Q: The target is the pyocin activator protein PrtN from Neisseriaceae, with this sequence: MRNRTQLSTAFMLALRYQDTIIPLADVCSDYLTHLSLKTAKEQAAAQTLPFPAFKAANSQKAEYFVSIEDLAMWIDAKKAEAKREWEKVNH

The starting nanobody, numbered sequentially along its chain, is: EVQLVESGGGLVQPGGSLRLSCAASGRIRNILLLGWYRQAPGKGRELVAGILRILDELGYADSVKGRFTISRDNAKNTLYLQMNSLRPEDTAVYYCAFLILRRFREPGENNYYWGQGTLVTVSS

The predicted pose of the binder on its target:
């Protein structure tokens, strides 16, 4: 049985972005490549992105952020779905 | 001034153990990661083990899981790496590093604070 407890997705994302929140522009360019940033911002405002997005408390602009934990949860969910579908057709 | 000083490296036979220490002096604020990295000759630096401060999470490279243990003594401001069951491929210079949260860096401030490194050689 394989367990990924050594480096979690959240741990790896924190190393990649060197922070615990990520600008939506970076999330979009790295993980939502089918969306323009304009569309991603519209979905952030409507709360229809696959993870929560929020504005920083000291809003200098209308910039959205995504937490490392929420992005990691979405990534892990997508990986688990893919693994289940793969296993259905492979032995 | 912030300084990180590693110690505990040396020559050890395969299967042996070493304990690395990293003493930190000065004040470092807004730490994201307390970590041990290593660099073998001709290779890049790689994370071996880390403590994410804000998430309170430990992480290990796959190559060292089950053999290495990272720990910290807050009272002594010291980071440790216990290395057991050492292998020749563990031979490297080991560096202590503190990574600063991107949001809180001053202009011109480094992302990482690094020690000078301590050499670990695993050879029969």
């Amino acid at each position: 049985m394989r367990n990924r407890t050594q480096l979690s997705t959240a741990f790896m994302l924190a190393l990649r972005y060197q922070d615990t929140i990520i600008p939506l522009a970076d999330v979009c360019s790295d993980y939502l490549t089918h969306l323009s940033l304009k569309t991603a911002k519209e979905q952030a405002a409507a709360q229809t992105l696959p993870f929560p997005a929020f504005k920083a408390a000291n809003s200098q602009k209308a910039e959205y952020f995504v937490s490392i934990e929420d992005l990691a949860m979405w990534i892990d969910a997508k990986k688990a779905e893919a693994k289940r579908e793969w296993e259905k057709v492979n032995h | 001034e912030v300084q990180l000083v590693e110690s505990g490296g040396g020559l050890v036979q395969p299967g042996g153990s070493l304990r690395l220490s990293c003493a930190a002096s000065g004040r470092i604020r807004n730490i994201l990661l307390l970590g041990w990295y290593r660099q073998a000759p001709g290779k890049g630096r790689e994370l071996v083990a880390g403590i994410l401060r804000i998430l309170d999470e430990l992480g290990y490279a796959d190559s060292v899981k089950g053999r290495f243990t990272i720990s910290r003594d807050n009272a002594k401001n010291t980071l440790y790496l216990q290395m057991n069951s050492l292998r020749p491929e563990d031979t490297a210079v080991y560096y202590c590093a503190f990574l600063i949260l991107r949001r809180f860096r001053e202009p011109g401030e480094n992302n990482y604070y690094w020690g000078q490194g301590t050499l670990v050689t695993v050879s029969s």

A: Every structure and outcome here comes from making and comparing computed predictions, not from measurement.

Q: What does L32->K + R105->H do, in the binder's CDR1 and CDR3 loops?

A: The modelled interaction gets much weaker. In the starting design, L32 rests against the target's A14, Q18 and D19, and R105 hydrogen-bonds to that same Q18. The variant cannot be placed reliably, so its contacts are unknown, and neither change can be blamed alone.

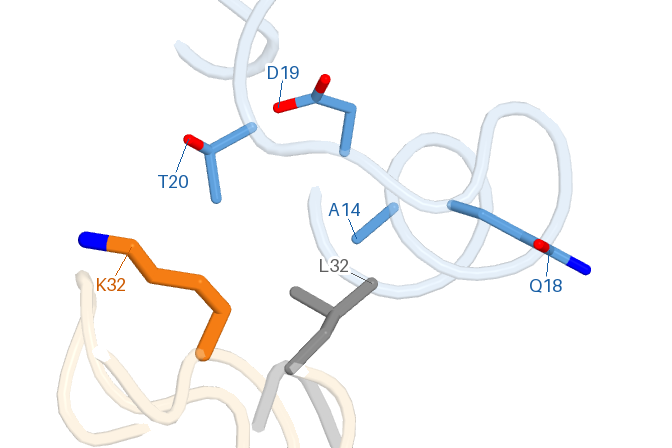
L32->K is shown with the old side chain in gray, the new one in orange, and target residues A14, Q18, D19 and T20 in blue. Dashes in these pictures mark polar contacts in a single prediction; the text goes by what most predictions agree on, which may be fewer bonds.

Q: How about G59->Y in CDR2?

A: It is predicted to diminish binding. Glycine only grazes the target's L7 and F11, whereas tyrosine packs against both, so the contacts do not explain the loss.

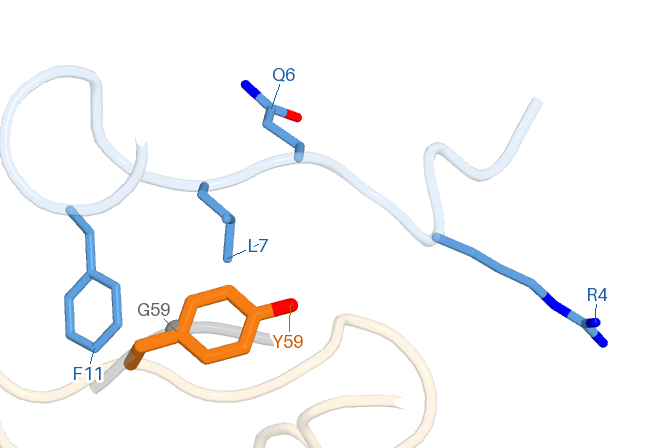
G59->Y appears beside target residues R4, Q6, L7 and F11.

Q: And L33->I in CDR1?

A: This design is predicted to bind more tightly and becomes the incumbent. Leucine meets only the target's F11, while isoleucine also reaches its helical neighbors A14 and L15. A side chain that branches nearer the backbone may fit this nonpolar patch better.

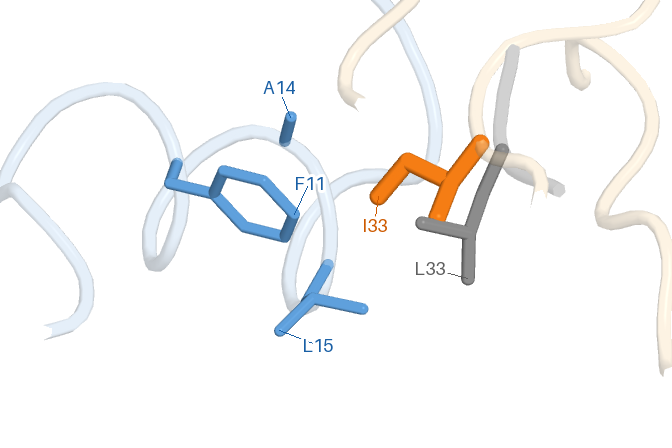
L33->I is drawn with target residues F11, A14 and L15.

Q: What comes of N111->Y in CDR3?

A: The calculation disfavors it. Both side chains merely brush the target's Q18, so the ring adds no firm contact, though why it does harm is unclear.

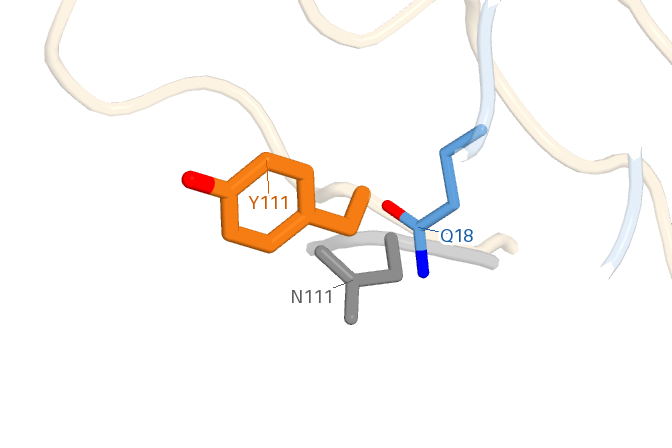
N111->Y is shown near the target's Q18.

Q: What about L52->Y + E57->T, both in CDR2?

A: By the model, this design is far less likely to bind. Tyrosine keeps leucine's packing against the target's F11 and A14 and adds a hydrogen bond to its E69, while binder N111 gains one to target Q18. Threonine, however, gives up glutamate's hydrogen bond to target S8 and its packing against F11, and only skims the surface. Either that loss or the bulk of tyrosine could be responsible.

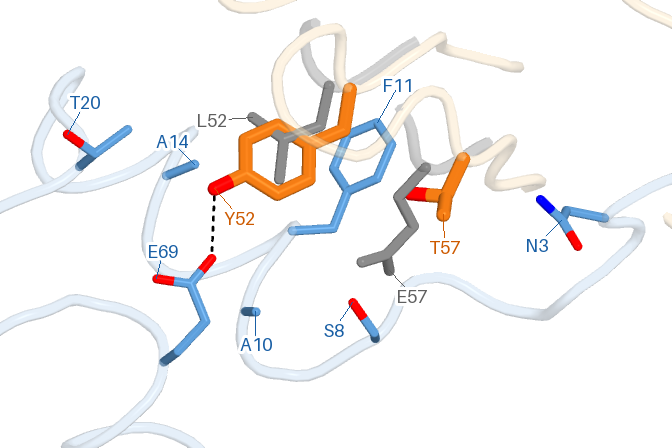
L52->Y + E57->T appears with target residues including S8, F11, A14 and E69.

Q: How does G50->H + G59->R fare, in the same loop?

A: Predicted binding falls sharply, and no dependable bound arrangement emerges. Both glycines lie at the edge of the target's F11, with G59 also near its T5 and L7. Large side chains may lack room here, which would fit the earlier G59->Y result too.

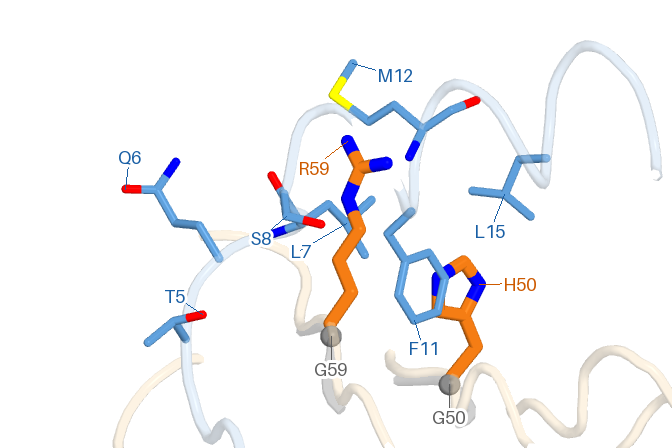
G50->H + G59->R is laid onto the earlier design's pose, beside target residues including T5, L7, F11 and L15.

Q: What happens with E57->M in CDR2?

A: The modelled interaction stays about as strong, so the incumbent stands. Methionine loses the hydrogen bond to the target's S8 but lies against its A10 as well as F11, and binder L55 picks up target I68. The extra packing may offset the lost bond, or the bond may matter little.

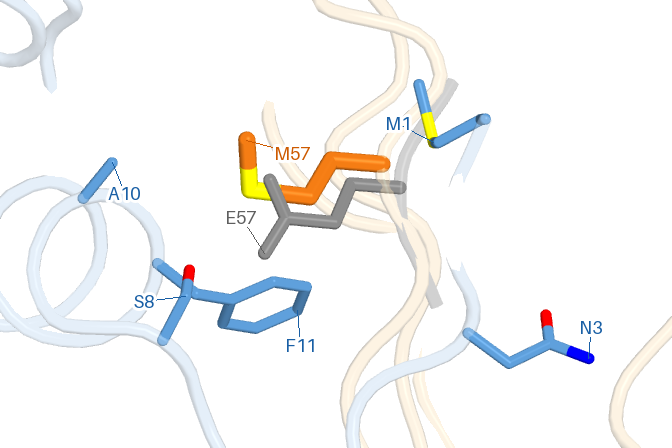
E57->M is drawn with target residues including S8, A10 and F11.

Q: And E57->D?

A: The calculation has no real preference, and glutamate stays. The shorter aspartate keeps the hydrogen bond to the target's S8 but no longer packs against its F11. Taken with methionine, this suggests that either contact can be spared.

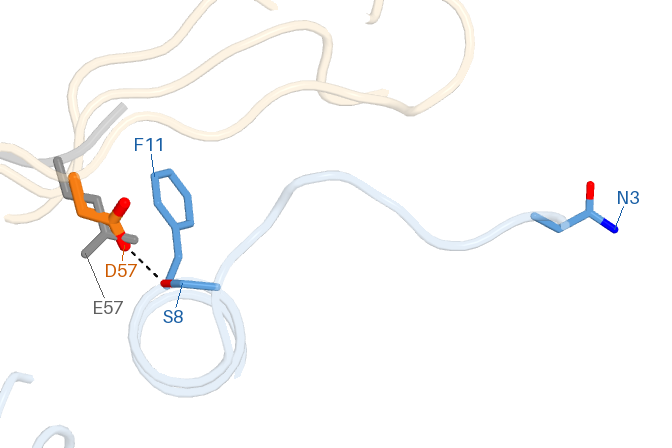
E57->D appears beside target residues N3, S8 and F11.

Q: Back in CDR1, what does I33->V do?

A: Predicted binding is about level, and isoleucine is retained. Valine, a carbon smaller, holds on to the target's F11 and L15 but lets go of A14. Both residues branch at the beta carbon and reach L15, which may be what sets them apart from leucine.

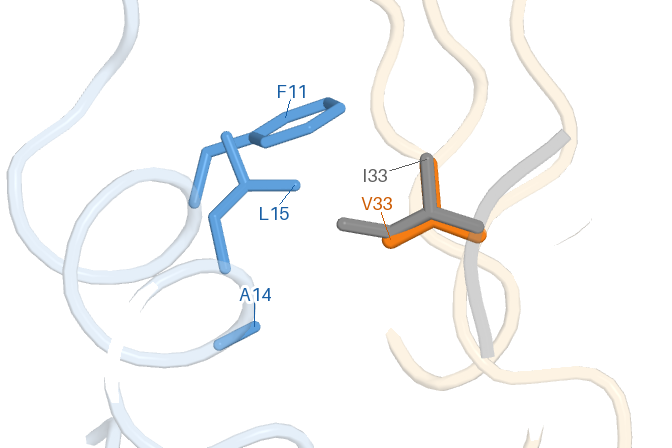
I33->V is shown with target residues F11, A14 and L15.

Q: What is the effect of L99->H in CDR3?

A: The design is predicted to bind more weakly. Leucine packs against the target's Q18. Histidine hydrogen-bonds to it instead, and binder R105 loses its own bond to that residue. Exchanging one hydrogen bond for another probably leaves nothing to pay for the lost packing.

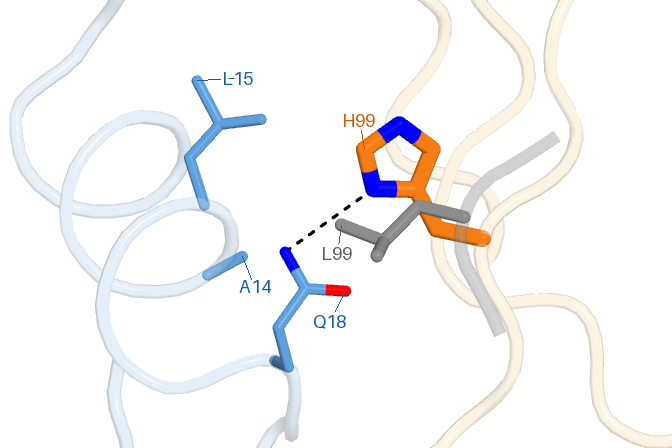
L99->H is drawn beside target residues A14, L15 and Q18.

Q: How about I54->F + L101->I, in CDR2 and CDR3?

A: The pair is predicted to boost binding, and both changes join I33 in the incumbent. At position 54, isoleucine meets only the target's T20, while phenylalanine extends to its helical I68 and E69. Position 101 lies against target D19 either way. Elsewhere, binder R103 gains a hydrogen bond to target T20, and binder N111 replaces R105 in bonding to target Q18. The ring's wider reach is a plausible cause, but neither change is tested alone.

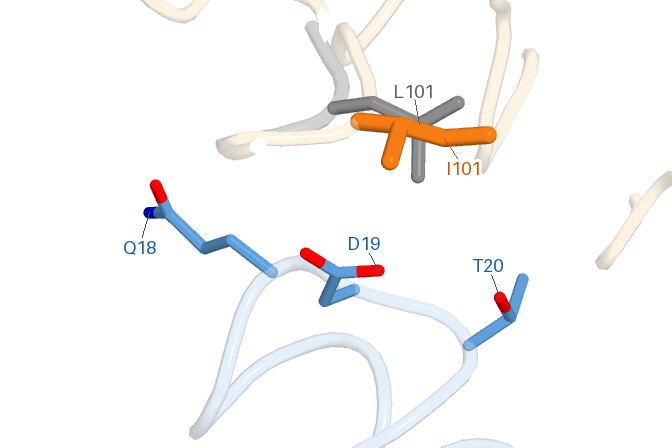
L101->I is shown with target residues Q18, D19 and T20.

Q: What does N110->D do in CDR3?

A: It makes little difference to predicted binding and is not kept. Neither side chain has a lasting contact with the target. Binder R103 loses its backbone hydrogen bond to target D19, at no evident cost.

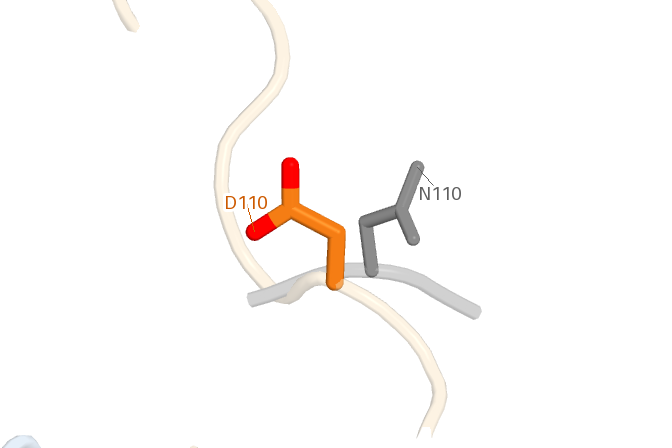
N110->D is shown with no target residue close enough to draw.

Q: And L55->E in CDR2?

A: The modelled interaction gets weaker. Leucine rests against the target's E69, so glutamate puts one negative charge beside another. Binder F54 also loses its contact with E69, and binder L52 parts from target A14, although binder E57 packs against target F11 in this variant. Charge repulsion is the likely explanation.

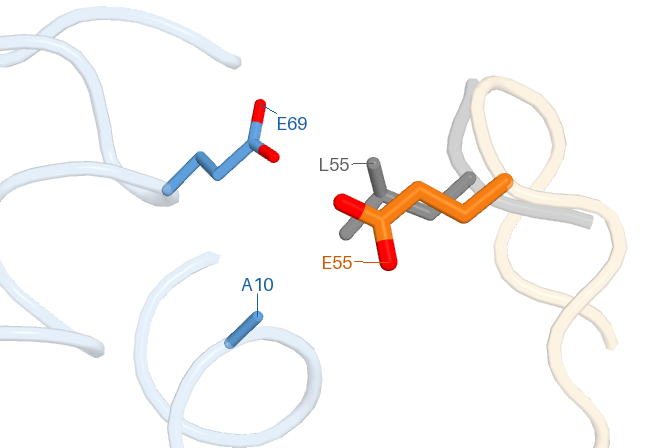
L55->E appears next to target residues A10 and E69.

Q: What comes of L32->G + I101->V, in CDR1 and CDR3?

A: It is strongly disfavored by the calculation. Glycine forfeits all of leucine's packing against the target's A14, Q18 and D19, while valine still touches D19. Binder R102 gains a salt bridge to target D26, and binder F54 slips off target E69. Removing the leucine looks like the larger cost, though valine may contribute.

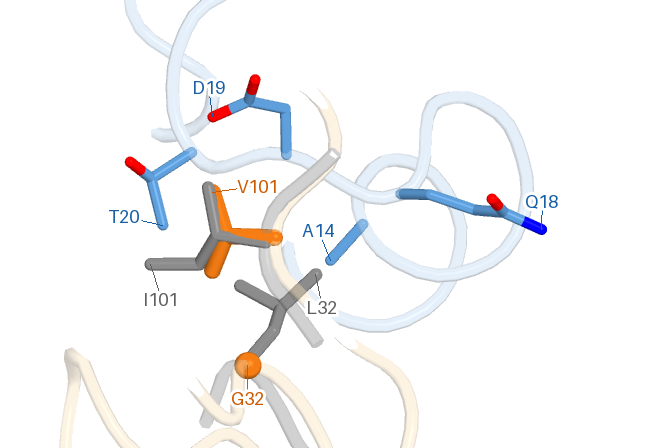
L32->G + I101->V is drawn with target residues A14, Q18, D19 and T20.

Q: What about I101->W on its own?

A: This is expected to diminish binding. Tryptophan keeps the packing against the target's D19, hydrogen-bonds to it and reaches its T20, while binder R105 regains its bond to target Q18. But binder R103 loses its hydrogen bonds to D19 and T20, so the large ring may gain its contacts at its neighbor's expense.

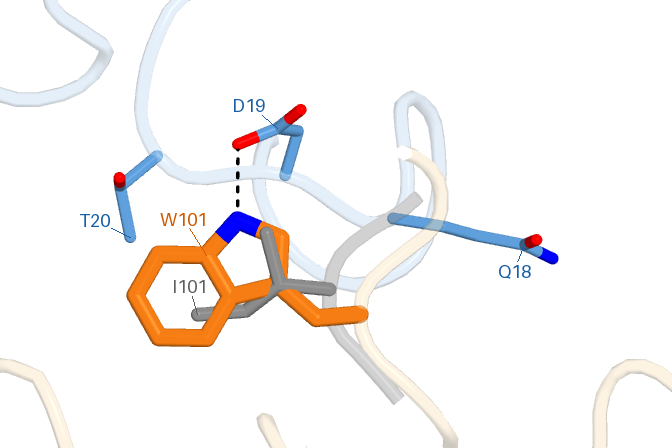
I101->W is shown beside target residues Q18, D19 and T20.

Q: How does I33->V fare with F54 and I101 present?

A: Predicted binding is again essentially unchanged, and the incumbent keeps isoleucine. In this setting both residues pack against the target's F11 and L15, so the extra carbon seems to add little.

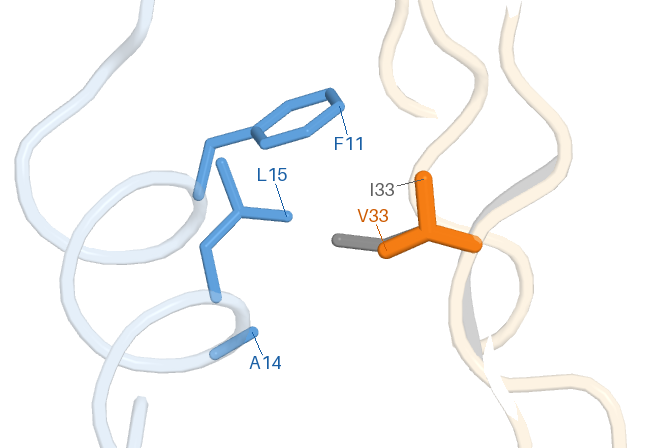
I33->V appears with target residues F11, A14 and L15.

Q: And I51->T + L52->I in CDR2?

A: The design is predicted to bind far more weakly. Locally little moves: position 51 still only grazes the target's F11, and position 52 still meets its F11 and A14. Farther off, binder F54 loses target T20 and E69, and binder R103 loses its backbone bond to target D19, while binder L47 and L55 gain target F11 and I68, respectively. The pair may reshape CDR2 and shift how the binder sits.

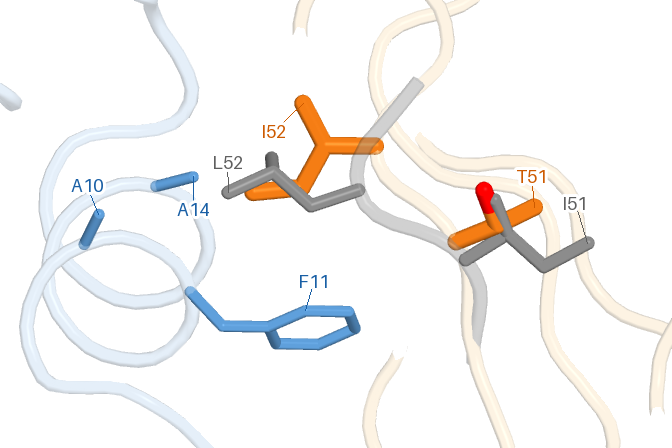
I51->T + L52->I is drawn near target residues A10, F11 and A14.

Q: Which design comes out best overall?

A: The one carrying L33->I + I54->F + L101->I, which is predicted to bind far more tightly than the start, with a confidently modelled interface. Its sequence is: EVQLVESGGGLVQPGGSLRLSCAASGRIRNILILGWYRQAPGKGRELVAGILRFLDELGYADSVKGRFTISRDNAKNTLYLQMNSLRPEDTAVYYCAFLIIRRFREPGENNYYWGQGTLVTVSS

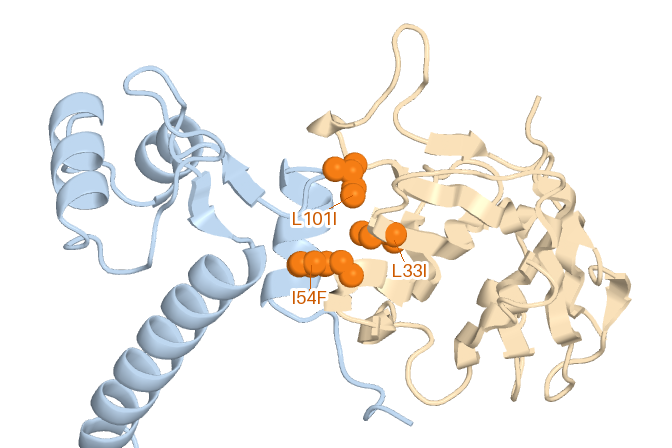
The whole final complex shows the target in pale blue and the binder in pale orange, with side chains that differ from the start as orange spheres.

Q: What does this target want from a binder?

A: The predictions favor medium-sized nonpolar side chains against the target's helical F11, A14 and L15. That means isoleucine or valine at binder position 33 and probably leucine at 32 and 52, though those two are only ever changed alongside another residue. Nearby position 57 is tolerant, accepting glutamate, aspartate or methionine.

Along the target's Q18 to T20 loop, the favored design combines packing from binder L32, L99 and I101 with polar contacts. Binder R102 pairs backbone to backbone with target Q18, binder N111 hydrogen-bonds to the same residue, and binder R103 forms a salt bridge with target D19 and a hydrogen bond with target T20. Toward the target's I68 and E69, it presents an aromatic ring at 54, favored jointly with I101, and an uncharged leucine at 55.

The predictions argue against a negative charge at binder position 55, histidine at 99, tryptophan at 101, tyrosine at 111 and bulk in place of G59. Several of those changes add a contact and still weaken the modelled interaction, so any new contact has to be weighed against the packing and bonds it may disturb.